# Mutations in a minibinder against thiamine S protein

The starting design is a helical minibinder of 92 residues, modelled against thiamine S protein. All structures and effects described here are computed, and none comes from a binding measurement.

Target sequence: MNVKLSGNLARFVNYKKELVLATAGLNTVHDALLKLVETYPALKDIVFDKAGRVKNGYLISLNGRRVDPNTHVEKIAESDCIDVFTAIAGG

Starting design: HNEELEEEEESEEEEEEKRFVEEELRRFMEALLRFSKQEIREKGMSKKEALREARRYLKSQYRFYQAEFKGVPDDVFEKVMRELLRRIEEIQ

Structure prediction before any mutation:
């Protein structure tokens, strides 16, 4: 599956516009974001809080629709694309 | 001579950065419009709140690019912001 990062996050992946994640063993958008930060550890404390939730202020989309990754319900497939848009800091 | 070539090269680089930033802001603007439509139509967000949130998100992304690409002019941001807010006002 593809993940697109923008804003503050792109610099941690050398400004690659698209990243490819294998979806084996992953069920939800939240799982995919966890796999992403395992692959790029510099993103972990930027994207996730200490409780393991995606921080507020990030806009997450699955195939162009906004989703809330912290509900753990949005299922993913190999052909899907997740967009991670900027956070509003201190928000 | 060399001064002209350096000026032309710098102008081309600045133009490329401006185009890149505009492309990124427009991609985000289109995403914000889709999200605003969802929040208004499906979750009952007021248009006033949608405008406030969209402005905050676009400005935050623009500030990142301003810090990354020195010399990016405000007119690119103002143009994209004006279009975003107008299109949100038009959501039914």
């Amino acid at each position: 599956m593809n993940v697109k990062l923008s804003g503050n996050l792109a610099r941690f992946v050398n400004y690659k516009k698209e990243l490819v994640l294998a979806t084996a063993g992953l069920n939800t958008v939240h799982d995919a974001l966890l796999k992403l930060v395992e692959t790029y550890p510099a993103l972990k404390d930027i994207v996730f809080d200490k409780a393991g939730r995606v921080k507020n202020g990030y806009l997450i989309s699955l195939n162009g629709r906004r989703v809330d990754p912290n509900t753990h319900v949005e299922k993913i497939a190999e052909s899907d694309c997740i967009d991670v848009f900027t956070a509003i800091a201190g928000g | 001579h060399n001064e002209e070539l350096e000026e032309e090269e710098e102008s081309e680089e600045e133009e490329e950065e401006k185009r890149f930033v505009e492309e990124e802001l427009r991609r985000f603007m289109e995403a914000l419009l889709r999200f605003s439509k969802q929040e208004i139509r499906e979750k009952g967000m007021s248009k006033k709140e949608a405008l406030r949130e969209a402005r905050r998100y676009l400005k935050s992304q623009y500030r990142f690019y301003q810090a990354e690409f020195k010399g990016v002019p405000d007119d690119v941001f103002e143009k994209v912001m004006r279009e975003l807010l107008r299109r949100i006002e038009e959501i039914q």

Two binder helices lie against the target. On helix 1, F28, A31 and F35 cover a strand surface formed by target L59, S61 and F85, while Q38 and E42 reach the loop carrying target R65 and R66. On helix 2, Y57 rests against target L59 and I88, and F64 against target G7 and N8. Binder S60 and E68 form hydrogen bonds to the target's A87 backbone and Y15, respectively.

Each variant is compared with its parent, the best design up to that point.

## F28W+F35Y

With F28W+F35Y, predicted binding is much weaker. In the parent, both helix 1 phenylalanines touch target L59, with F28 also reaching F85 and F35 reaching S61 and R66. The variant cannot be placed reliably on the target. A larger ring or an added hydroxyl may crowd this surface, but the two effects cannot be separated.

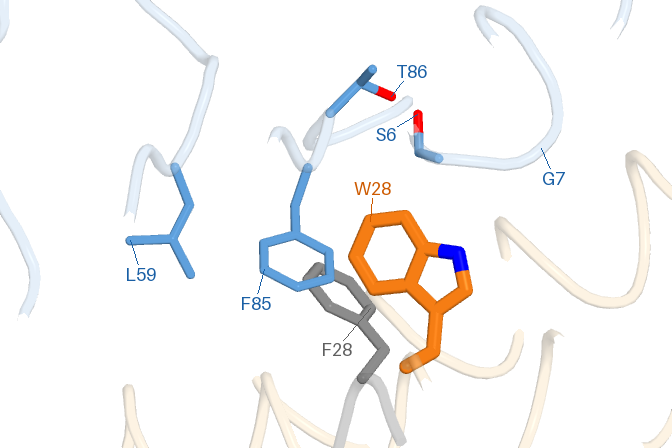
Binder F28W near target L59 and F85, with the old side chain in gray, the new one in orange and target residues in blue. Only one of the repeated predictions is pictured each time, with dashes for its possible hydrogen bonds; the text counts only contacts that most of the models share.

## F20N+F35W

The F20N+F35W variant ranks far lower. Binder F20 has no consistent target contact in this parent, whereas F35 lies against target L59, S61 and R66. No dependable binding mode emerges. Tryptophan may fit the F35 site poorly, although the polar replacement at position 20 could also contribute.

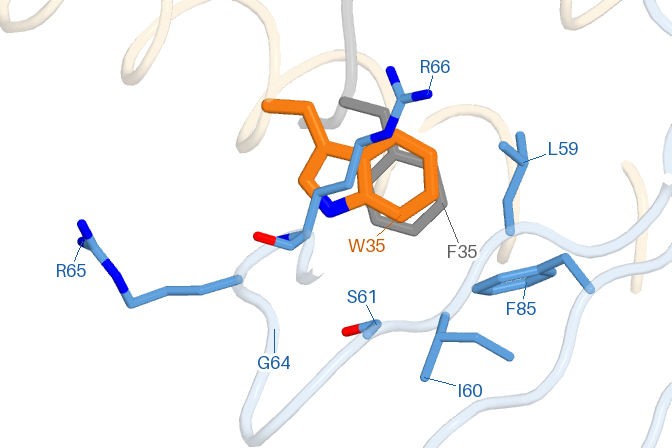
Binder F35W near target L59, S61 and R66.

## Q38W

Q38W is predicted to impair binding severely. The parent's glutamine, on helix 1, lies along target R65 and hydrogen-bonds to the backbone of target R66. With tryptophan, the arrangement of the complex becomes uncertain. A rigid indole probably cannot reproduce the way a slender amide reaches this loop.

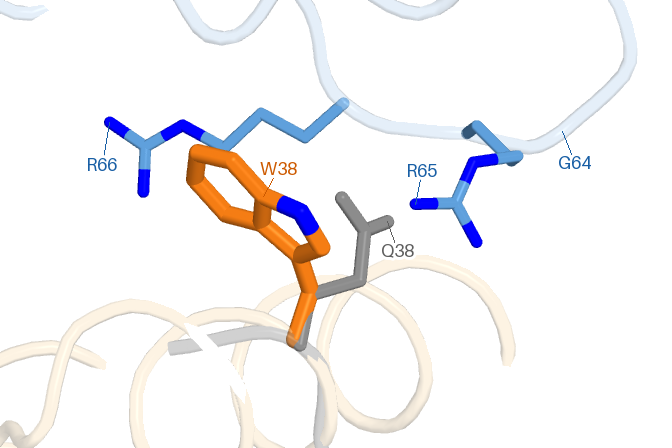
Binder Q38W near target G64, R65 and R66, with the variant overlaid on the parent's pose.

## Q61E

Q61E gives a predicted loss. Binder Q61, on helix 2, only grazes target S6, G7 and T86, and the variant has no well-defined placement. Glutamate keeps the length of glutamine but adds a charge and removes a hydrogen-bond donor, which may be costly near backbone carbonyls.

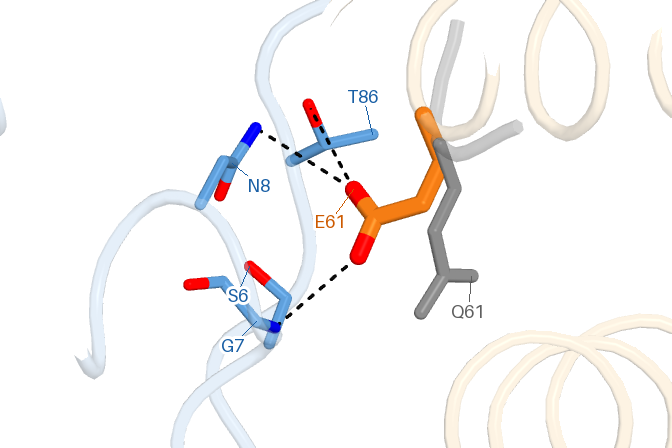
Binder Q61E near target S6, G7, N8 and T86.

## Q61N+E68D

Predicted binding is much stronger with Q61N+E68D. Both mutations shorten a helix 2 side chain by one carbon. Where Q61 made only glancing contact, N61 hydrogen-bonds to the backbone of target T86. D68 gives up the bond from E68 to target Y15 and just brushes target R11. Elsewhere, binder E24 gains a hydrogen bond to the target G7 backbone, and binder F64 meets target I88.

The shorter amide may suit the distance to the strand, but neither mutation is tested alone, so the gain belongs to the pair. This variant becomes the parent.

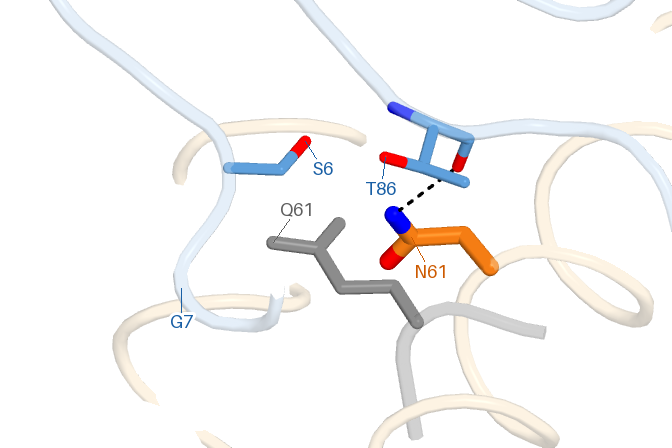
Binder Q61N near target S6, G7 and T86.

## F35K+S60T

F35K+S60T brings a large predicted loss. In the parent, F35 covers target L59, S61 and R66, while S60 on helix 2 touches target I88 and hydrogen-bonds to the backbone of target A87 and A89. The variant's position is unresolved. Lysine puts a positive charge near target arginines, and threonine adds a methyl group close to the target backbone. Either could be responsible.

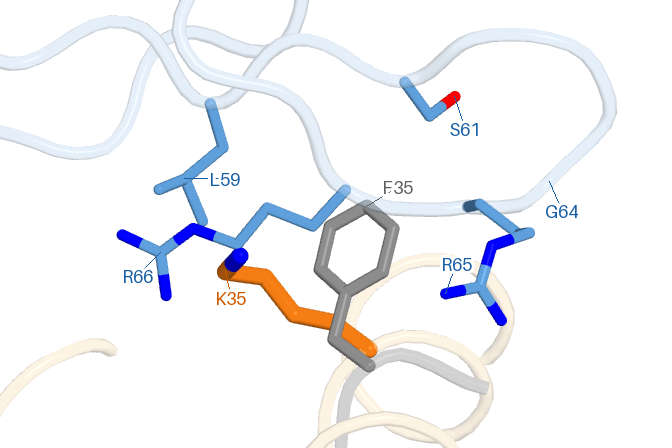
Binder F35K near target L59, S61, R65 and R66, with the variant overlaid on the parent's pose.

## F64I

F64I is predicted to improve binding. On helix 2, the isoleucine keeps the phenylalanine's contacts with target N8 and T86 but touches target A89 instead of I88. Neighbouring binder Y65 gains a hydrogen bond to the target N8 backbone. A more compact hydrophobic side chain may let this part of the helix settle against the target. The new parent carries Q61N+F64I+E68D.

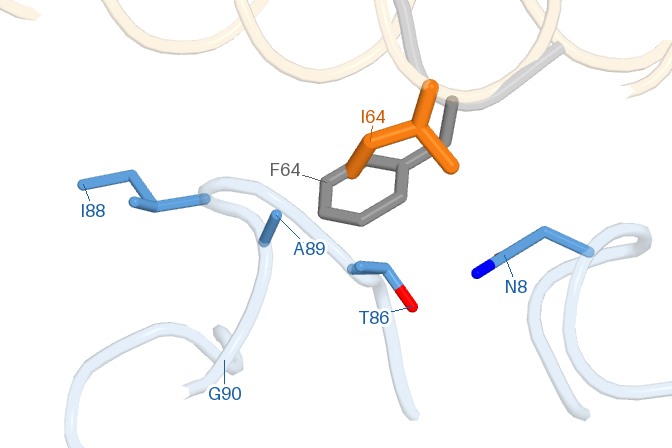
Binder F64I near target N8, T86, I88 and A89.

## F20Y+L32F

Combining F20Y and L32F makes predicted binding far weaker. In the current parent, F20 rests against target G7, and L32, also on helix 1, lightly touches target L59. No trustworthy complex is obtained for the variant. Both mutations add bulk, which might disturb the approach to the target or the binder's own packing.

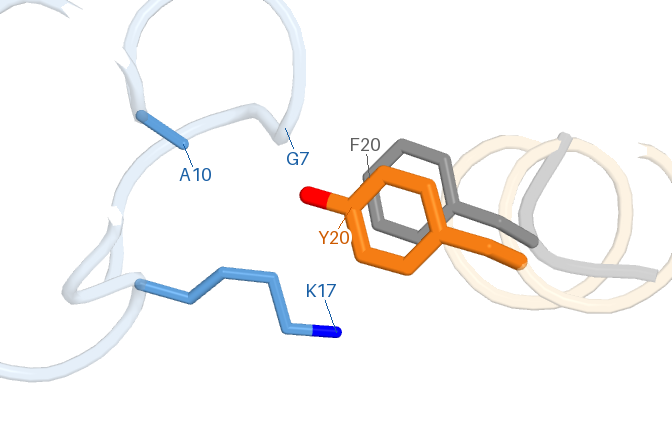
Binder F20Y near target G7, A10 and K17, with the variant overlaid on the parent's pose.

## S60L

The S60L variant ranks lower. Leucine retains the contact with target I88 but has no hydroxyl to continue serine's hydrogen bond to the target A87 backbone. Binder Y57 also loses touch with target I88. The site appears to suit a small polar side chain better than a larger nonpolar one.

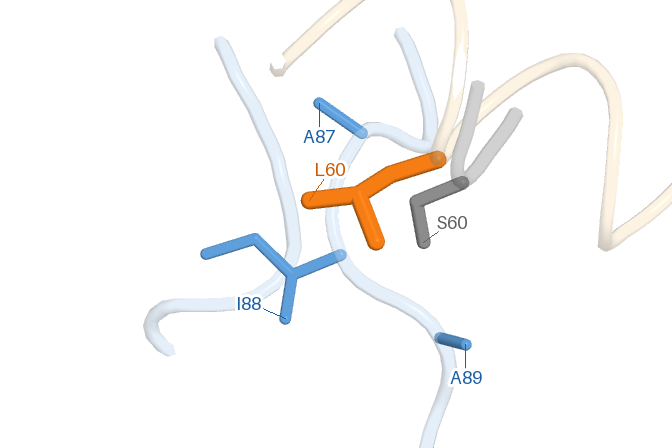
Binder S60L near target A87, I88 and A89.

## R34N+Y57I

R34N+Y57I weakens predicted binding. On helix 1, R34 hydrogen-bonds to the backbone of target G64, which the shorter asparagine scarcely reaches. On helix 2, Y57 spans target L59, A87 and I88, whereas isoleucine keeps only L59. The contact of binder I64 with target A89 and the bond from binder Y65 to target N8 also disappear. Reduced reach at either position could explain the result.

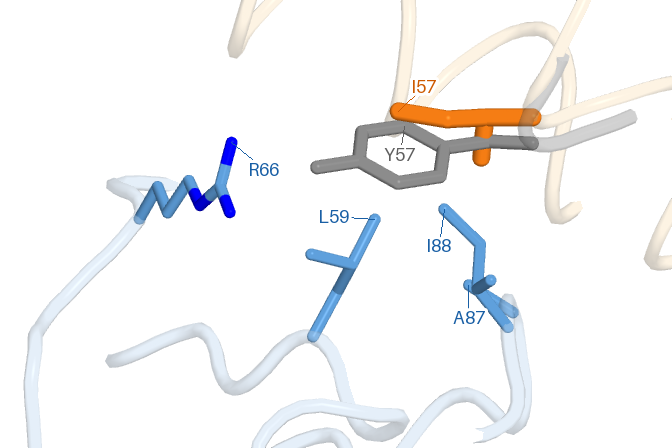
Binder Y57I near target L59, R66, A87 and I88.

## F35R

On its own, F35R causes a large predicted loss. The parent's ring contacts target L59, S61, R66 and F85, and with arginine the binder finds no reliable seat. The mutation probably both uncovers a nonpolar patch and introduces repulsion with target R65 and R66.

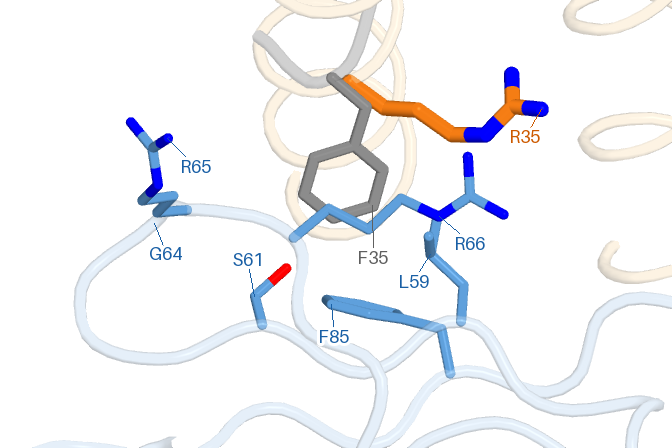
Binder F35R near target L59, S61, R65, R66 and F85.

## F28V+D75E

F28V+D75E ranks far below the parent. Of the target residues touched by F28 (L59, F85 and A87), valine keeps only F85. Position 75, on helix 3, makes no lasting target contact with either side chain. Binder F20 and E24 lose their hold on target G7, while binder F69 picks up target Y15. These changes point toward position 28, although this pair alone cannot establish the cause.

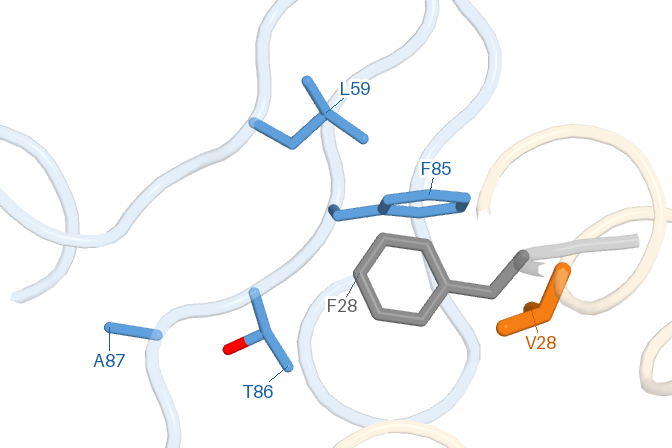
Binder F28V near target L59, F85, T86 and A87.

## F20L+F35V

F20L+F35V is predicted to impair binding greatly. It removes the rings that meet target G7 and the target L59/F85 patch, and the modelled placement becomes unreliable. Both replacements are nonpolar, so hydrophobicity alone seems insufficient at one or both sites.

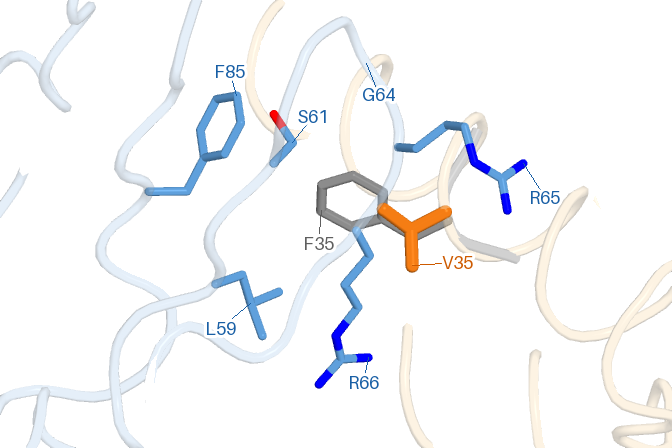
Binder F35V near target L59, S61, R66 and F85, with the variant overlaid on the parent's pose.

## F28V

With F28V alone, predicted binding is again much weaker, so D75E is not needed for the earlier loss. Valine once more reaches target F85 but not L59 or A87. Binder F20, I64 and Y65 lose interactions with target G7, A89 and N8, respectively. New contacts from binder D68 and F69 to target R11 and Y15 do not compensate. The ring at position 28 seems to help seat both helices.

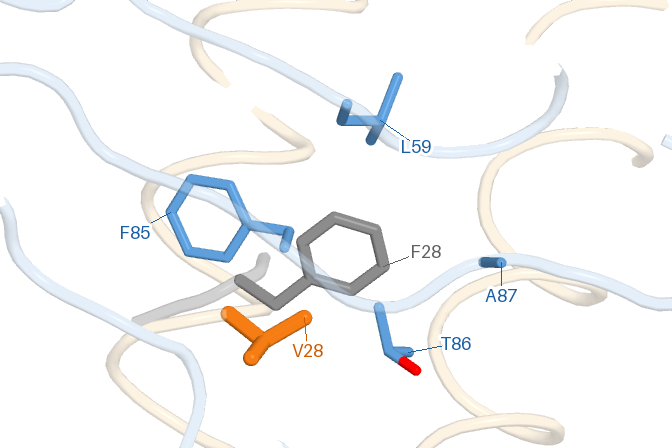
Binder F28V near target L59, F85, T86 and A87.

## R27K+Q38V

A large predicted loss follows R27K+Q38V. Binder R27, on helix 1, forms a salt bridge with target D83, hydrogen-bonds to the target L5 backbone and leans on target F85. Q38 lies along target R65 and R66 and bonds to the latter's backbone. The variant cannot be positioned with any certainty. Lysine keeps the charge but lacks arginine's flat, multi-donor head, and valine has no side-chain hydrogen bonds to offer, so both may contribute.

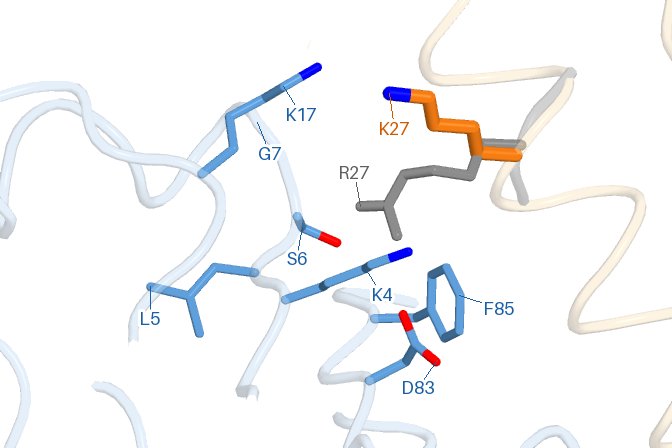
Binder R27K near target L5, D83 and F85, with the variant overlaid on the parent's pose.

## E53N+S60L

The E53N+S60L variant ranks much lower. It removes the charge that pairs E53, on helix 2, with target R66, along with the serine hydroxyl that bonds to the target A87 backbone. No convincing binding mode remains. S60L alone costs less, which suggests that E53 contributes, at least in this combination.

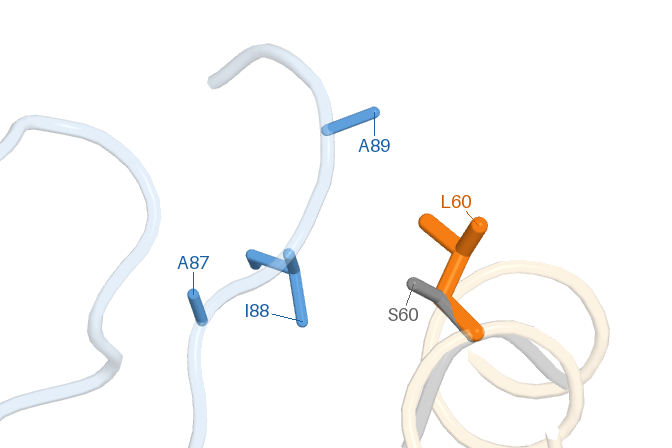
Binder S60L near target A87, I88 and A89.

## F20E

F20E sharply weakens predicted binding. The ring's contact with target G7 vanishes, glutamate finds no regular partner, and the binder shifts. Binder E24 loses its hydrogen bond to target G7, and binder R27 loses its links to target L5 and D83. Binder F28, L32 and E39 gain contacts with target T86, L59 and R66, respectively, without making up the difference. F20 may help hold helix 1 in register, as glycine leaves room for a flat ring to approach closely.

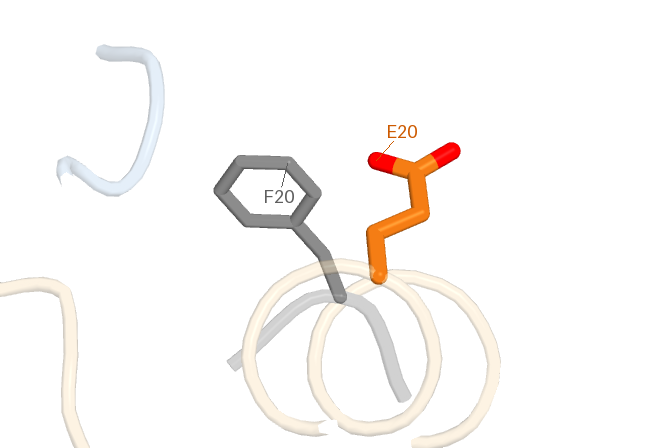
Binder F20E, with the parent binder overlaid on the new pose and no target residue near enough to draw.

## F28A

F28A produces a large predicted loss. A methyl group replaces the ring that touches target L59, F85 and A87, and the binder's placement is no longer well determined. Together with the valine result, this suggests that the patch needs a side chain large enough to span it.

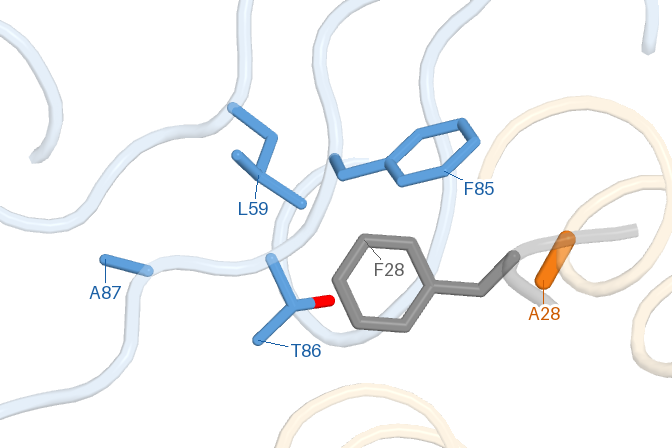
Binder F28A near target L59, F85, T86 and A87.

## Final design

The best design carries Q61N+F64I+E68D, all on helix 2. It ranks far higher than the starting design, and its interface is modelled with confidence.

Final sequence: HNEELEEEEESEEEEEEKRFVEEELRRFMEALLRFSKQEIREKGMSKKEALREARRYLKSNYRIYQADFKGVPDDVFEKVMRELLRRIEEIQ

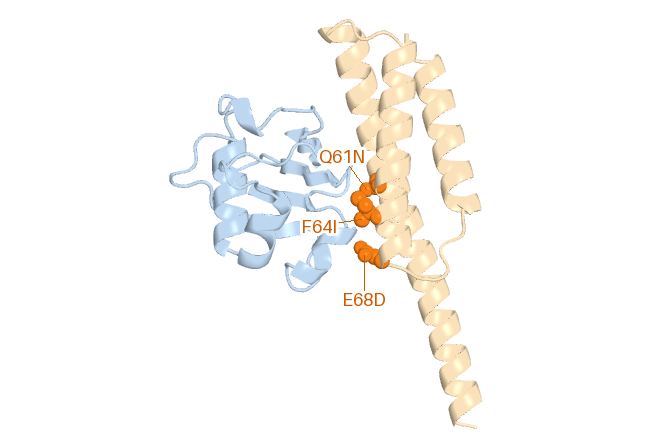
The final complex, with the target in pale blue, the binder in pale orange and side chains that differ from the start as orange spheres.

## What the predictions favor

The predictions favor phenylalanine at binder positions 28 and 35, covering target L59 and F85 with A31 and Y57 alongside, and at position 20 against target G7. Single mutations support all three rings. Shrinking F28 or charging F20 or F35 brings large predicted losses, and larger aromatics, tried only in pairs, offer no benefit.

Around this core, the favored polar side chains often bond to the target's backbone: binder E24 to G7, R27 to L5, R34 to G64 and Q38 to R66. Binder R27 also pairs with target D83, while the acidic E42, E53 and D68 meet target R65, R66 and R11 in the final model. These charged residues are not tested individually, so their separate contributions remain uncertain.

Along target residues 86 to 89, the predictions favor compact side chains: serine at binder position 60, the neutral amide of asparagine at 61 (introduced with D68), and isoleucine at 64, beside the backbone bonds from Y65 to target G7 and N8. They argue against an acid at 61 and against bulky replacements for the hydrogen-bonding Q38 and S60.